Q: The target is a winged helix-turn-helix domain-containing protein from Eubacteriales.

Target sequence: MTHHEFAVLAYLARHPGWVFSASQIYEAVWDRDGEHCGTAVASVISQIRRKLTPDTPKGGYIRTVLGSGYKFESVI

Starting antibody Fv, numbered sequentially along each chain: VH: QVQLVQSGAEVKKPGASVKVSCKASGYTIARYVTHWVRQAPGQGLEYMGWIFALLGMINYAQKFQGRVTMTRDTSISTVYMEVRRLRSDDTAVYYCATMLKYSEVWGQGTLVTVSS VL: DIVMTQSPSSLSASVGDRVTITCRASQNILNLVHWYQHEPGKAPKLLIYAASNLQGGVTSRFSGSGSGTDFTLTISTLQPEDFATYYCLQSFSISETFGGGTKVDIK

A model of the two together, with the target as the first chain:
Amino acid sequence: MTHHEFAVLAYLARHPGWVFSASQIYEAVWDRDGEHCGTAVASVISQIRRKLTPDTPKGGYIRTVLGSGYKFESVI
Amino acid sequence: QVQLVQSGAEVKKPGASVKVSCKASGYTIARYVTHWVRQAPGQGLEYMGWIFALLGMINYAQKFQGRVTMTRDTSISTVYMEVRRLRSDDTAVYYCATMLKYSEVWGQGTLVTVSS
Amino acid sequence: DIVMTQSPSSLSASVGDRVTITCRASQNILNLVHWYQHEPGKAPKLLIYAASNLQGGVTSRFSGSGSGTDFTLTISTLQPEDFATYYCLQSFSISETFGGGTKVDIK
């Protein structure tokens, strides 16, 4: 996994069930304000899902909460 | 039931090391981040860092970088926190904790006393 | 590191009083603050997460508010079991930090 992939996963995993917006994740992990940060975060989340849980229909450890952001959730 | 059980109290001399264990039951420790926090006598809570055992990812608070090592043994559902080159101001109760989706689980605490 | 400044550092109050504790962050941390209750010899107990969400199993006498840099924990009607030390914790940074604590003593 890349540095950003590890960082996003760890950021979410500290507080399972807590929903973080794309802008919250971007600002905390990329340490800067960025336009259109949703695309960068979504791309990293997609890579994490592919690498950790390639055969899981719901994306494994990371759940999308429509209209809000992302959360860490154990698949067990 | 979900719980974290820590190793027992220890008395150490300055310059020694201590390794505190934190064993999980009722959940898979590898799938969650485990946090470490301490409190010295008469002091507030002090955050030490965390370990994500699944990926071997670790973050140490700056104060502890270079003196603290966190490790894992997922086969026995246990994480460890070791402090090296102990000083008298390392005397504290050390806690492990895990944030689950709807609850927070804390170990019972481990008193480490550093005295000459 | 993000500095969390709590005030007051201590206070005295009677059962039935309304108690207000504040925490100020050294930078904008959005709503990413937790409030903990701690008695010496026991593990810390989470009361409020994400500034205003009551943790399950925690009495509704506790409430939290604020965003950005200024946060408040309120105990609406102080009870005997509420005499403890209270801490804020920021989780905006991957390197989390506690505030200095507020000790609530019986008057």

A: All structures and binding effects here are computed predictions, untested by experiment.

Q: What does heavy-chain L55->M do? This CDR-H2 leucine rests against target F6 and L9.

A: Predicted affinity holds steady, so the starting design remains the current lead. Methionine keeps F6 and trades L9 for target L52, apparently an even exchange of hydrophobic contacts.

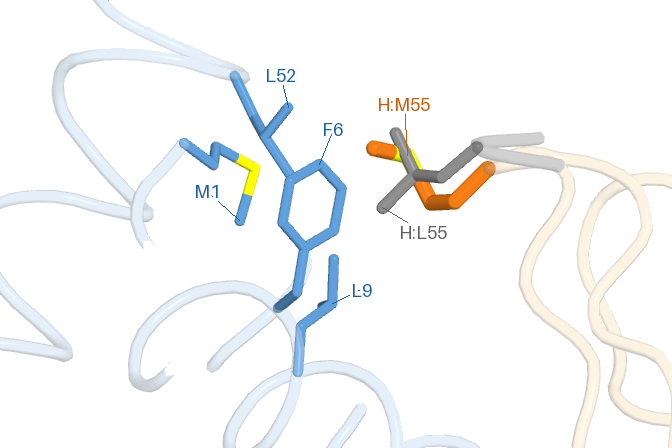
Heavy-chain L55->M beside target F6, L9 and L52, with the old side chain gray, the new one orange and target residues blue. In every panel, a dashed line is a polar contact in that particular model; the text counts only contacts that most of the models share.

Q: And heavy-chain W50->E, in CDR-H2, where tryptophan lies against target A10 and R14?

A: It ranks far worse, with no reliable binding pose. A negative charge might seem to suit arginine, but this helix probably needs the broad ring covering it.

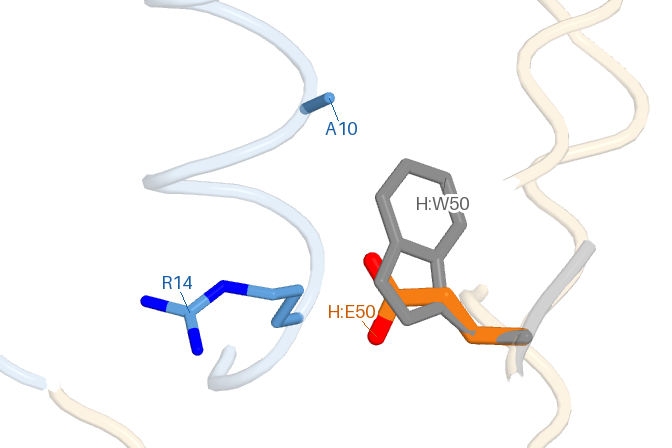
Heavy-chain W50->E laid onto the earlier pose, near target A10 and R14.

Q: Next is heavy-chain Y32->F/light-chain L32->T/light-chain S93->E. In CDR-H1, Y32 contacts target P16 and S74; in CDR-L1, L32 touches target F20; in CDR-L3, the S93 backbone hydrogen-bonds to target R14.

A: The mutant ranks level and is set aside. All these contacts survive, suggesting that the tyrosine hydroxyl is dispensable and that the backbone bond tolerates another side chain.

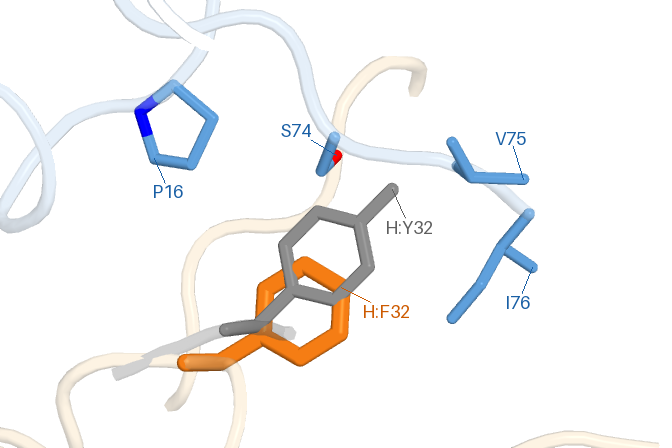
Heavy-chain Y32->F with target P16, S74, V75 and I76.

Q: What about heavy-chain W50->Q/heavy-chain L54->F/light-chain S91->Q? W50 covers target A10 and R14, and L54, also in CDR-H2, meets target Y61. In CDR-L3, S91 touches target H15 and bonds to R14 through its backbone.

A: Predicted affinity falls sharply, and no dependable pose emerges. Losing the tryptophan or crowding the serine's site could each contribute.

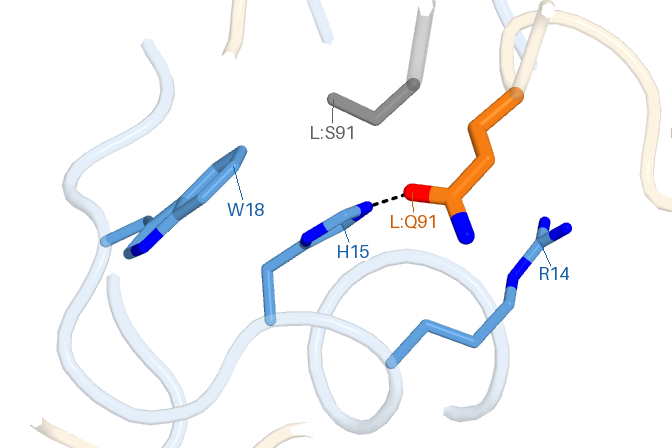
Light-chain S91->Q with target R14, H15 and W18.

Q: How does heavy-chain F52->P/light-chain S91->Y/light-chain I94->Y fare? F52, in CDR-H2, nestles against target L9, A13 and F72. S91 contacts target R14 and H15, while I94, in CDR-L3, grazes R14.

A: It underperforms badly in silico, without a trustworthy pose. Proline removes an aromatic anchor and the tyrosines may overfill their sites, but these effects cannot be separated.

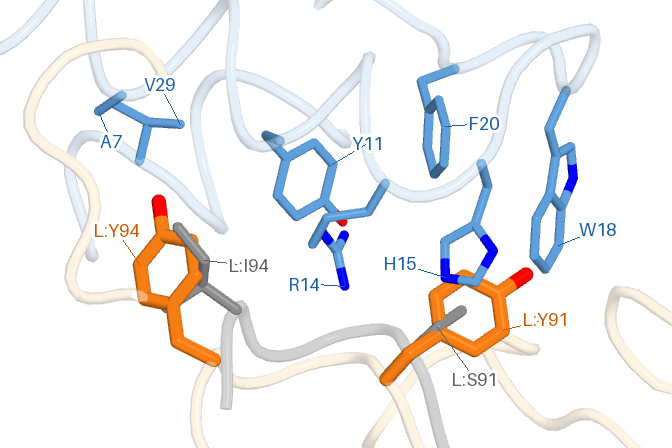
Light-chain S91->Y/I94->Y laid onto the earlier pose, around target Y11, R14, H15 and W18.

Q: Consider heavy-chain Y32->R/light-chain L30->V/light-chain S93->T. Y32 contacts target P16 and S74, L30 in CDR-L1 touches target Q24, and S93 makes its backbone bond to target R14.

A: Predicted affinity is about unchanged, and the current lead stays. Arginine only brushes S74, valine only brushes Q24, and threonine preserves the bond. A new hydrogen bond from heavy-chain R31 to the target S74 backbone may offset the thinner packing.

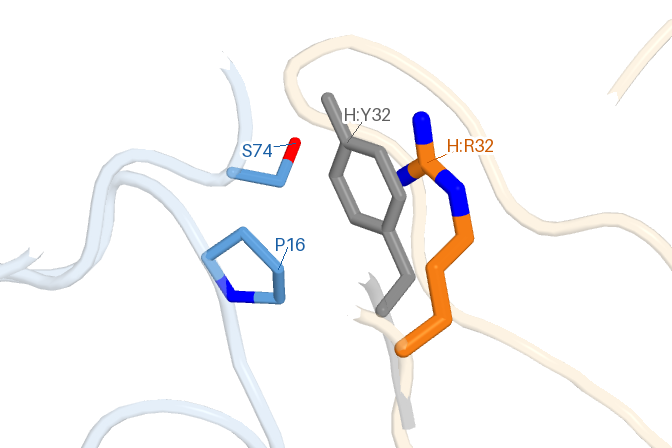
Heavy-chain Y32->R near target P16 and S74.

Q: What happens with heavy-chain M99->W/K101->D, in CDR-H3? M99 skims target R14, H15 and P16. K101 forms a salt bridge with target E73 but sits near the positive target K71.

A: It ranks about the same and is not kept. Tryptophan settles against H15, and aspartate hydrogen-bonds to target S74. Aspartate also faces the like charge of E73, which may cancel those gains.

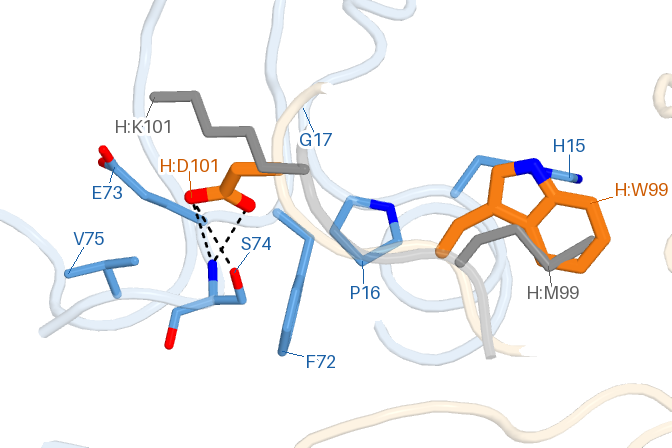
Heavy-chain M99->W/K101->D with target H15, P16, E73 and S74.

Q: And heavy-chain W50->Q alone, at the contact with target A10 and R14?

A: It is expected to reduce affinity, and the pose is again uncertain. Neutral glutamine and charged glutamate both underperform, pointing to the loss of the large aromatic surface as the likely cause.

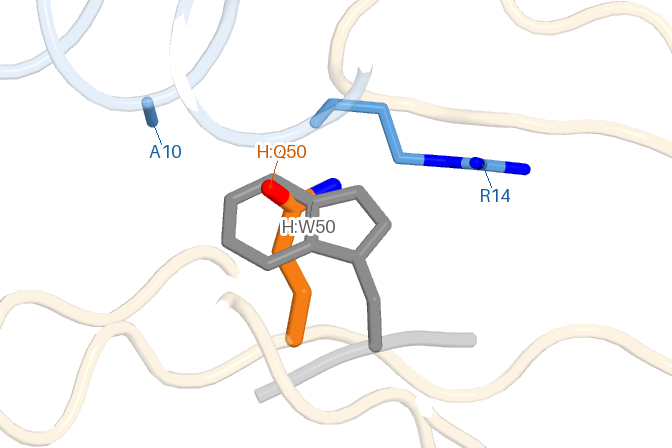
Heavy-chain W50->Q beside target A10 and R14.

Q: What of heavy-chain H35->Q? This CDR-H1 histidine touches target R14 and hydrogen-bonds to its backbone.

A: The mutant outperforms in silico and becomes the current lead. Glutamine makes no consistent target contact. Heavy-chain W50 now reaches target F6 and heavy-chain R31 bonds to the target S74 backbone, while heavy-chain F52 and L55 lose some helix contacts. The interface may settle differently, but the contacts do not clearly explain the gain.

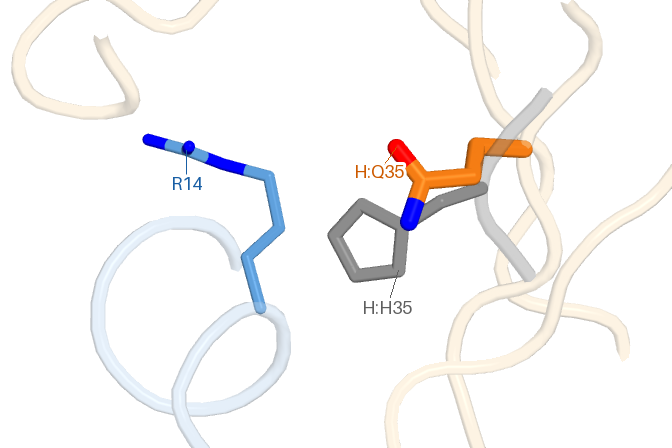
Heavy-chain H35->Q next to target R14.

Q: Now take heavy-chain V33->S/M57->I/I58->K. V33, in CDR-H1, sits against target A13 and R14. In CDR-H2, M57 covers target F6, L9 and A10, and I58 grazes F6.

A: Predicted affinity falls, so the current lead stands. Isoleucine keeps the methionine's partners and lysine still grazes F6, but serine scarcely reaches A13 and R14, and the pose shifts. Losing valine's nonpolar fit is a plausible cause, though it is not isolated.

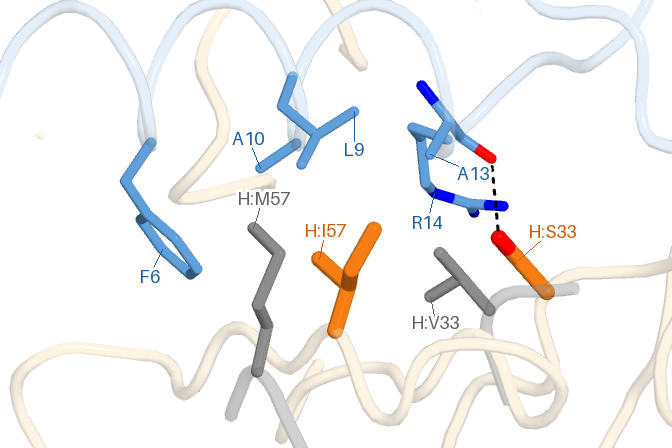
Heavy-chain V33->S/M57->I along target F6, L9, A10, A13 and R14.

Q: How about heavy-chain R31->G/K101->D/Y102->F? R31, in CDR-H1, bonds to the target S74 backbone. In CDR-H3, K101 touches target G17 and lies near target K71, while Y102 brushes G17.

A: It ranks better, and all three replacements enter the current lead. Glycine bonds to S74 through its own backbone, aspartate contacts target P16, and phenylalanine lies against G17 and target W18. Less charge repulsion and more aromatic packing may both help, though no single replacement can take the credit.

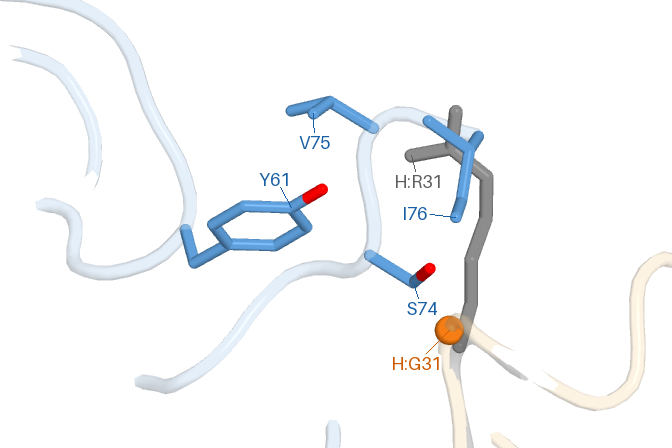
Heavy-chain R31->G with target Y61, S74, V75 and I76.

Q: What follows from heavy-chain F102->I/light-chain H34->W/light-chain I94->Y? F102 contacts target G17 and W18, H34 in CDR-L1 also meets W18, and I94 now touches target F6.

A: Predicted affinity drops steeply, and the mutant is discarded. Isoleucine gains a backbone bond with target P16, tryptophan moves to target H15, and tyrosine bonds to the target A7 backbone. Positions 102 and 34 both let go of W18, and the new bonds apparently cannot make up for that packing.

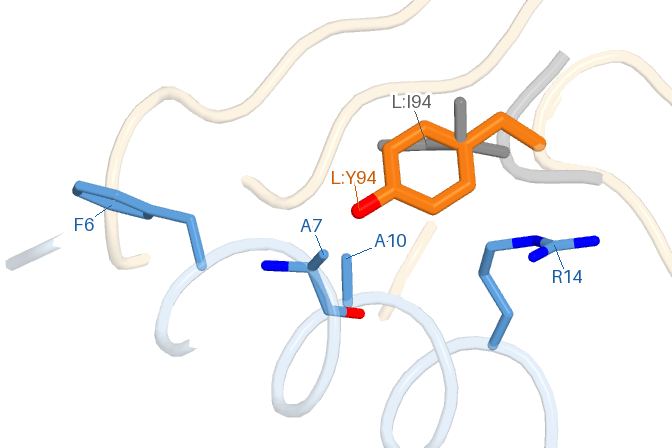
Light-chain I94->Y with target F6, A7, A10 and R14.

Q: And heavy-chain M99->Y/light-chain F92->L/light-chain I94->F? M99 now rests on target P16, F92 in CDR-L3 on target A28, and I94 on target F6.

A: This one underperforms in silico and is dropped. Tyrosine keeps P16, leucine keeps A28 and adds a backbone bond to target Y11, and phenylalanine spreads over target A7, A10 and Y11. However, heavy-chain W50 loses F6, and light-chain S91 loses a backbone bond to target H15. A ring at light-chain 94 may disturb its neighbors.

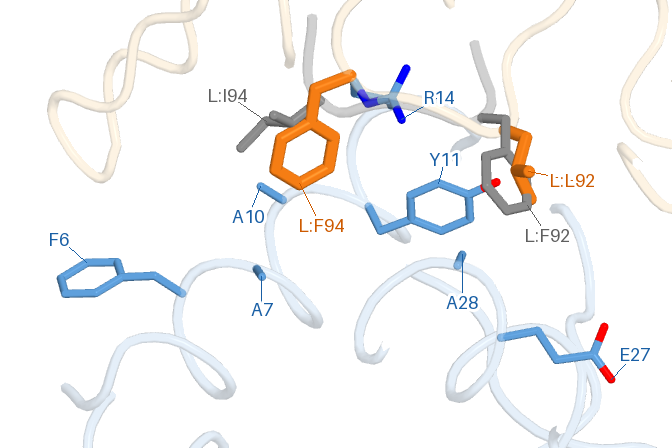
Light-chain F92->L/I94->F around target A7, A10, Y11 and A28.

Q: What about heavy-chain L55->V/I58->M? L55 now contacts target L52, and I58 grazes target F6.

A: The ranking hardly moves, leaving the current lead in place. Valine only skims target L9 and L52, methionine still grazes F6, and heavy-chain F52 regains L9. This edge seems tolerant of different hydrophobic side chains.

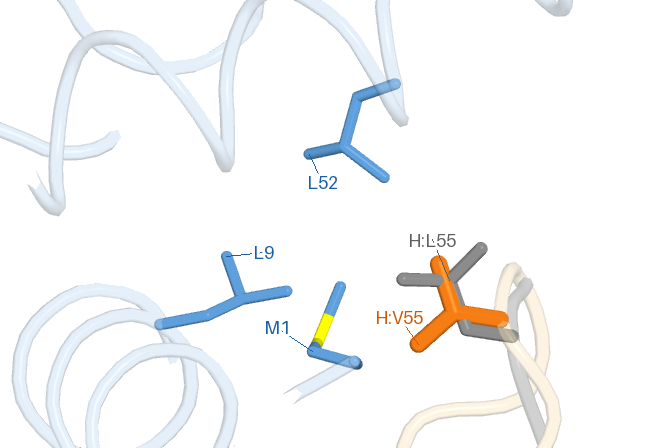
Heavy-chain L55->V near target M1, L9 and L52.

Q: How does heavy-chain G31->R/heavy-chain F102->Y/light-chain S91->G compare? G31 bonds to target S74, and F102 contacts target G17 and W18. S91 bonds to target R14 and H15 through its backbone and also engages H15 with its side chain.

A: It is expected to reduce affinity greatly and is not adopted. Arginine bonds to the S74 backbone, and tyrosine bonds to the G17 backbone but leaves W18. Glycine retains only the backbone bonds. A looser hold on H15 and W18 probably matters, although the replacements are confounded.

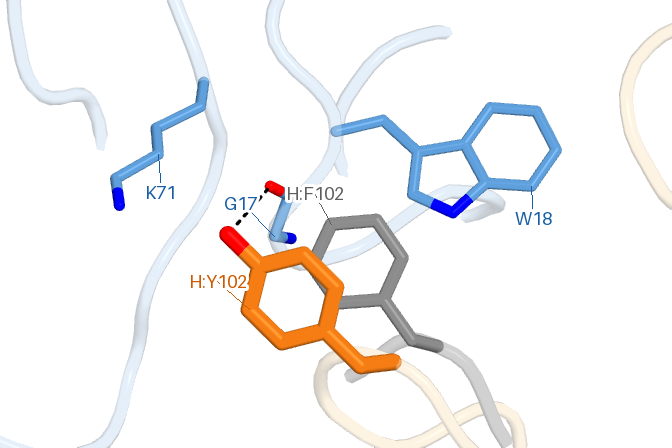
Heavy-chain F102->Y with target G17, W18 and K71.

Q: What does heavy-chain M99->W/light-chain L32->M do? M99 touches target P16, and L32 contacts target Y11, W18 and F20.

A: Predicted affinity rises, making this the current lead. Tryptophan spans P16 and W18, while methionine keeps W18 and F20 and exchanges Y11 for target H15. Enclosing W18 from both chains is a likely reason. M99->W also appears in an earlier, neutral mutant, so any benefit from it may depend on its neighbors.

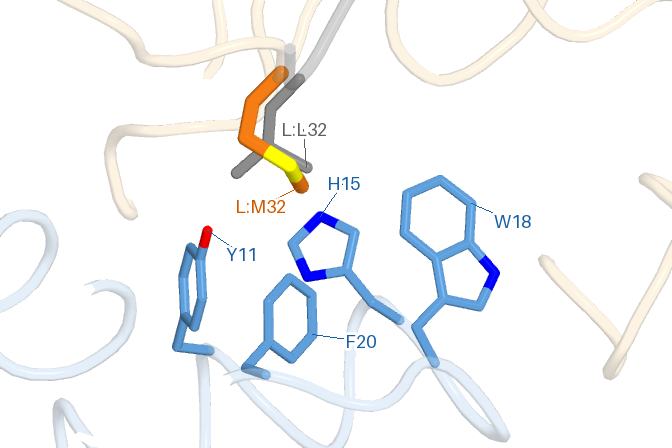
Light-chain L32->M with target Y11, H15, W18 and F20.

Q: And heavy-chain T28->I, where the CDR-H1 threonine has no lasting target contact?

A: It performs about equally in silico and is not retained. Isoleucine reaches target I76, but a contact with the target's terminal residue seems to add little.

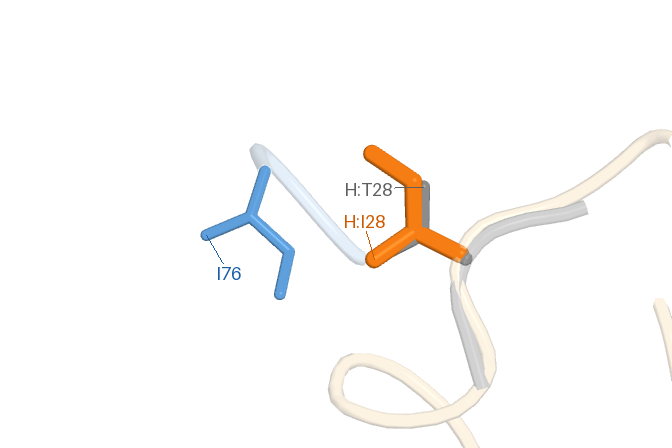
Heavy-chain T28->I beside target I76.

Q: Which design ranks best overall?

A: The one carrying heavy-chain R31->G/H35->Q/M99->W/K101->D/Y102->F and light-chain L32->M. It ranks far better than the start, with a confidently predicted interface.

Its sequence: VH: QVQLVQSGAEVKKPGASVKVSCKASGYTIAGYVTQWVRQAPGQGLEYMGWIFALLGMINYAQKFQGRVTMTRDTSISTVYMEVRRLRSDDTAVYYCATWLDFSEVWGQGTLVTVSS VL: DIVMTQSPSSLSASVGDRVTITCRASQNILNMVHWYQHEPGKAPKLLIYAASNLQGGVTSRFSGSGSGTDFTLTISTLQPEDFATYYCLQSFSISETFGGGTKVDIK

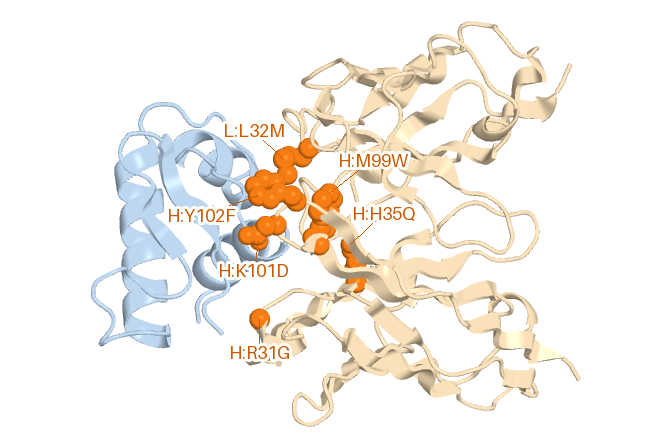
The final complex, with the target pale blue, the antibody pale orange and side chains that differ from the start as orange spheres.

Q: What does this target want from a binder?

A: The predictions favor hydrophobic cover for the target helix from F6 to R14. Heavy-chain W50 has the clearest support, with heavy-chain V33, F52 and M57 alongside it. Target R14 also takes a salt bridge from light-chain E96 and backbone bonds from light-chain S91 and S93.

Around the target loop from H15 to F20, especially W18, the favored combination is aromatic residues at heavy-chain 99 and 102, methionine at light-chain 32, histidine at light-chain 34 and a small, polar serine at light-chain 91. Glycine at heavy-chain 31, glutamine at 35 and aspartate at 101 accompany them. Heavy-chain 28, 32 and 55 and light-chain 93 appear more forgiving.

The predictions disfavor glutamate or glutamine at heavy-chain 50. Replacing light-chain S91, putting a ring at light-chain 94 and giving up packing on target W18 also look risky, though each occurs only alongside other changes.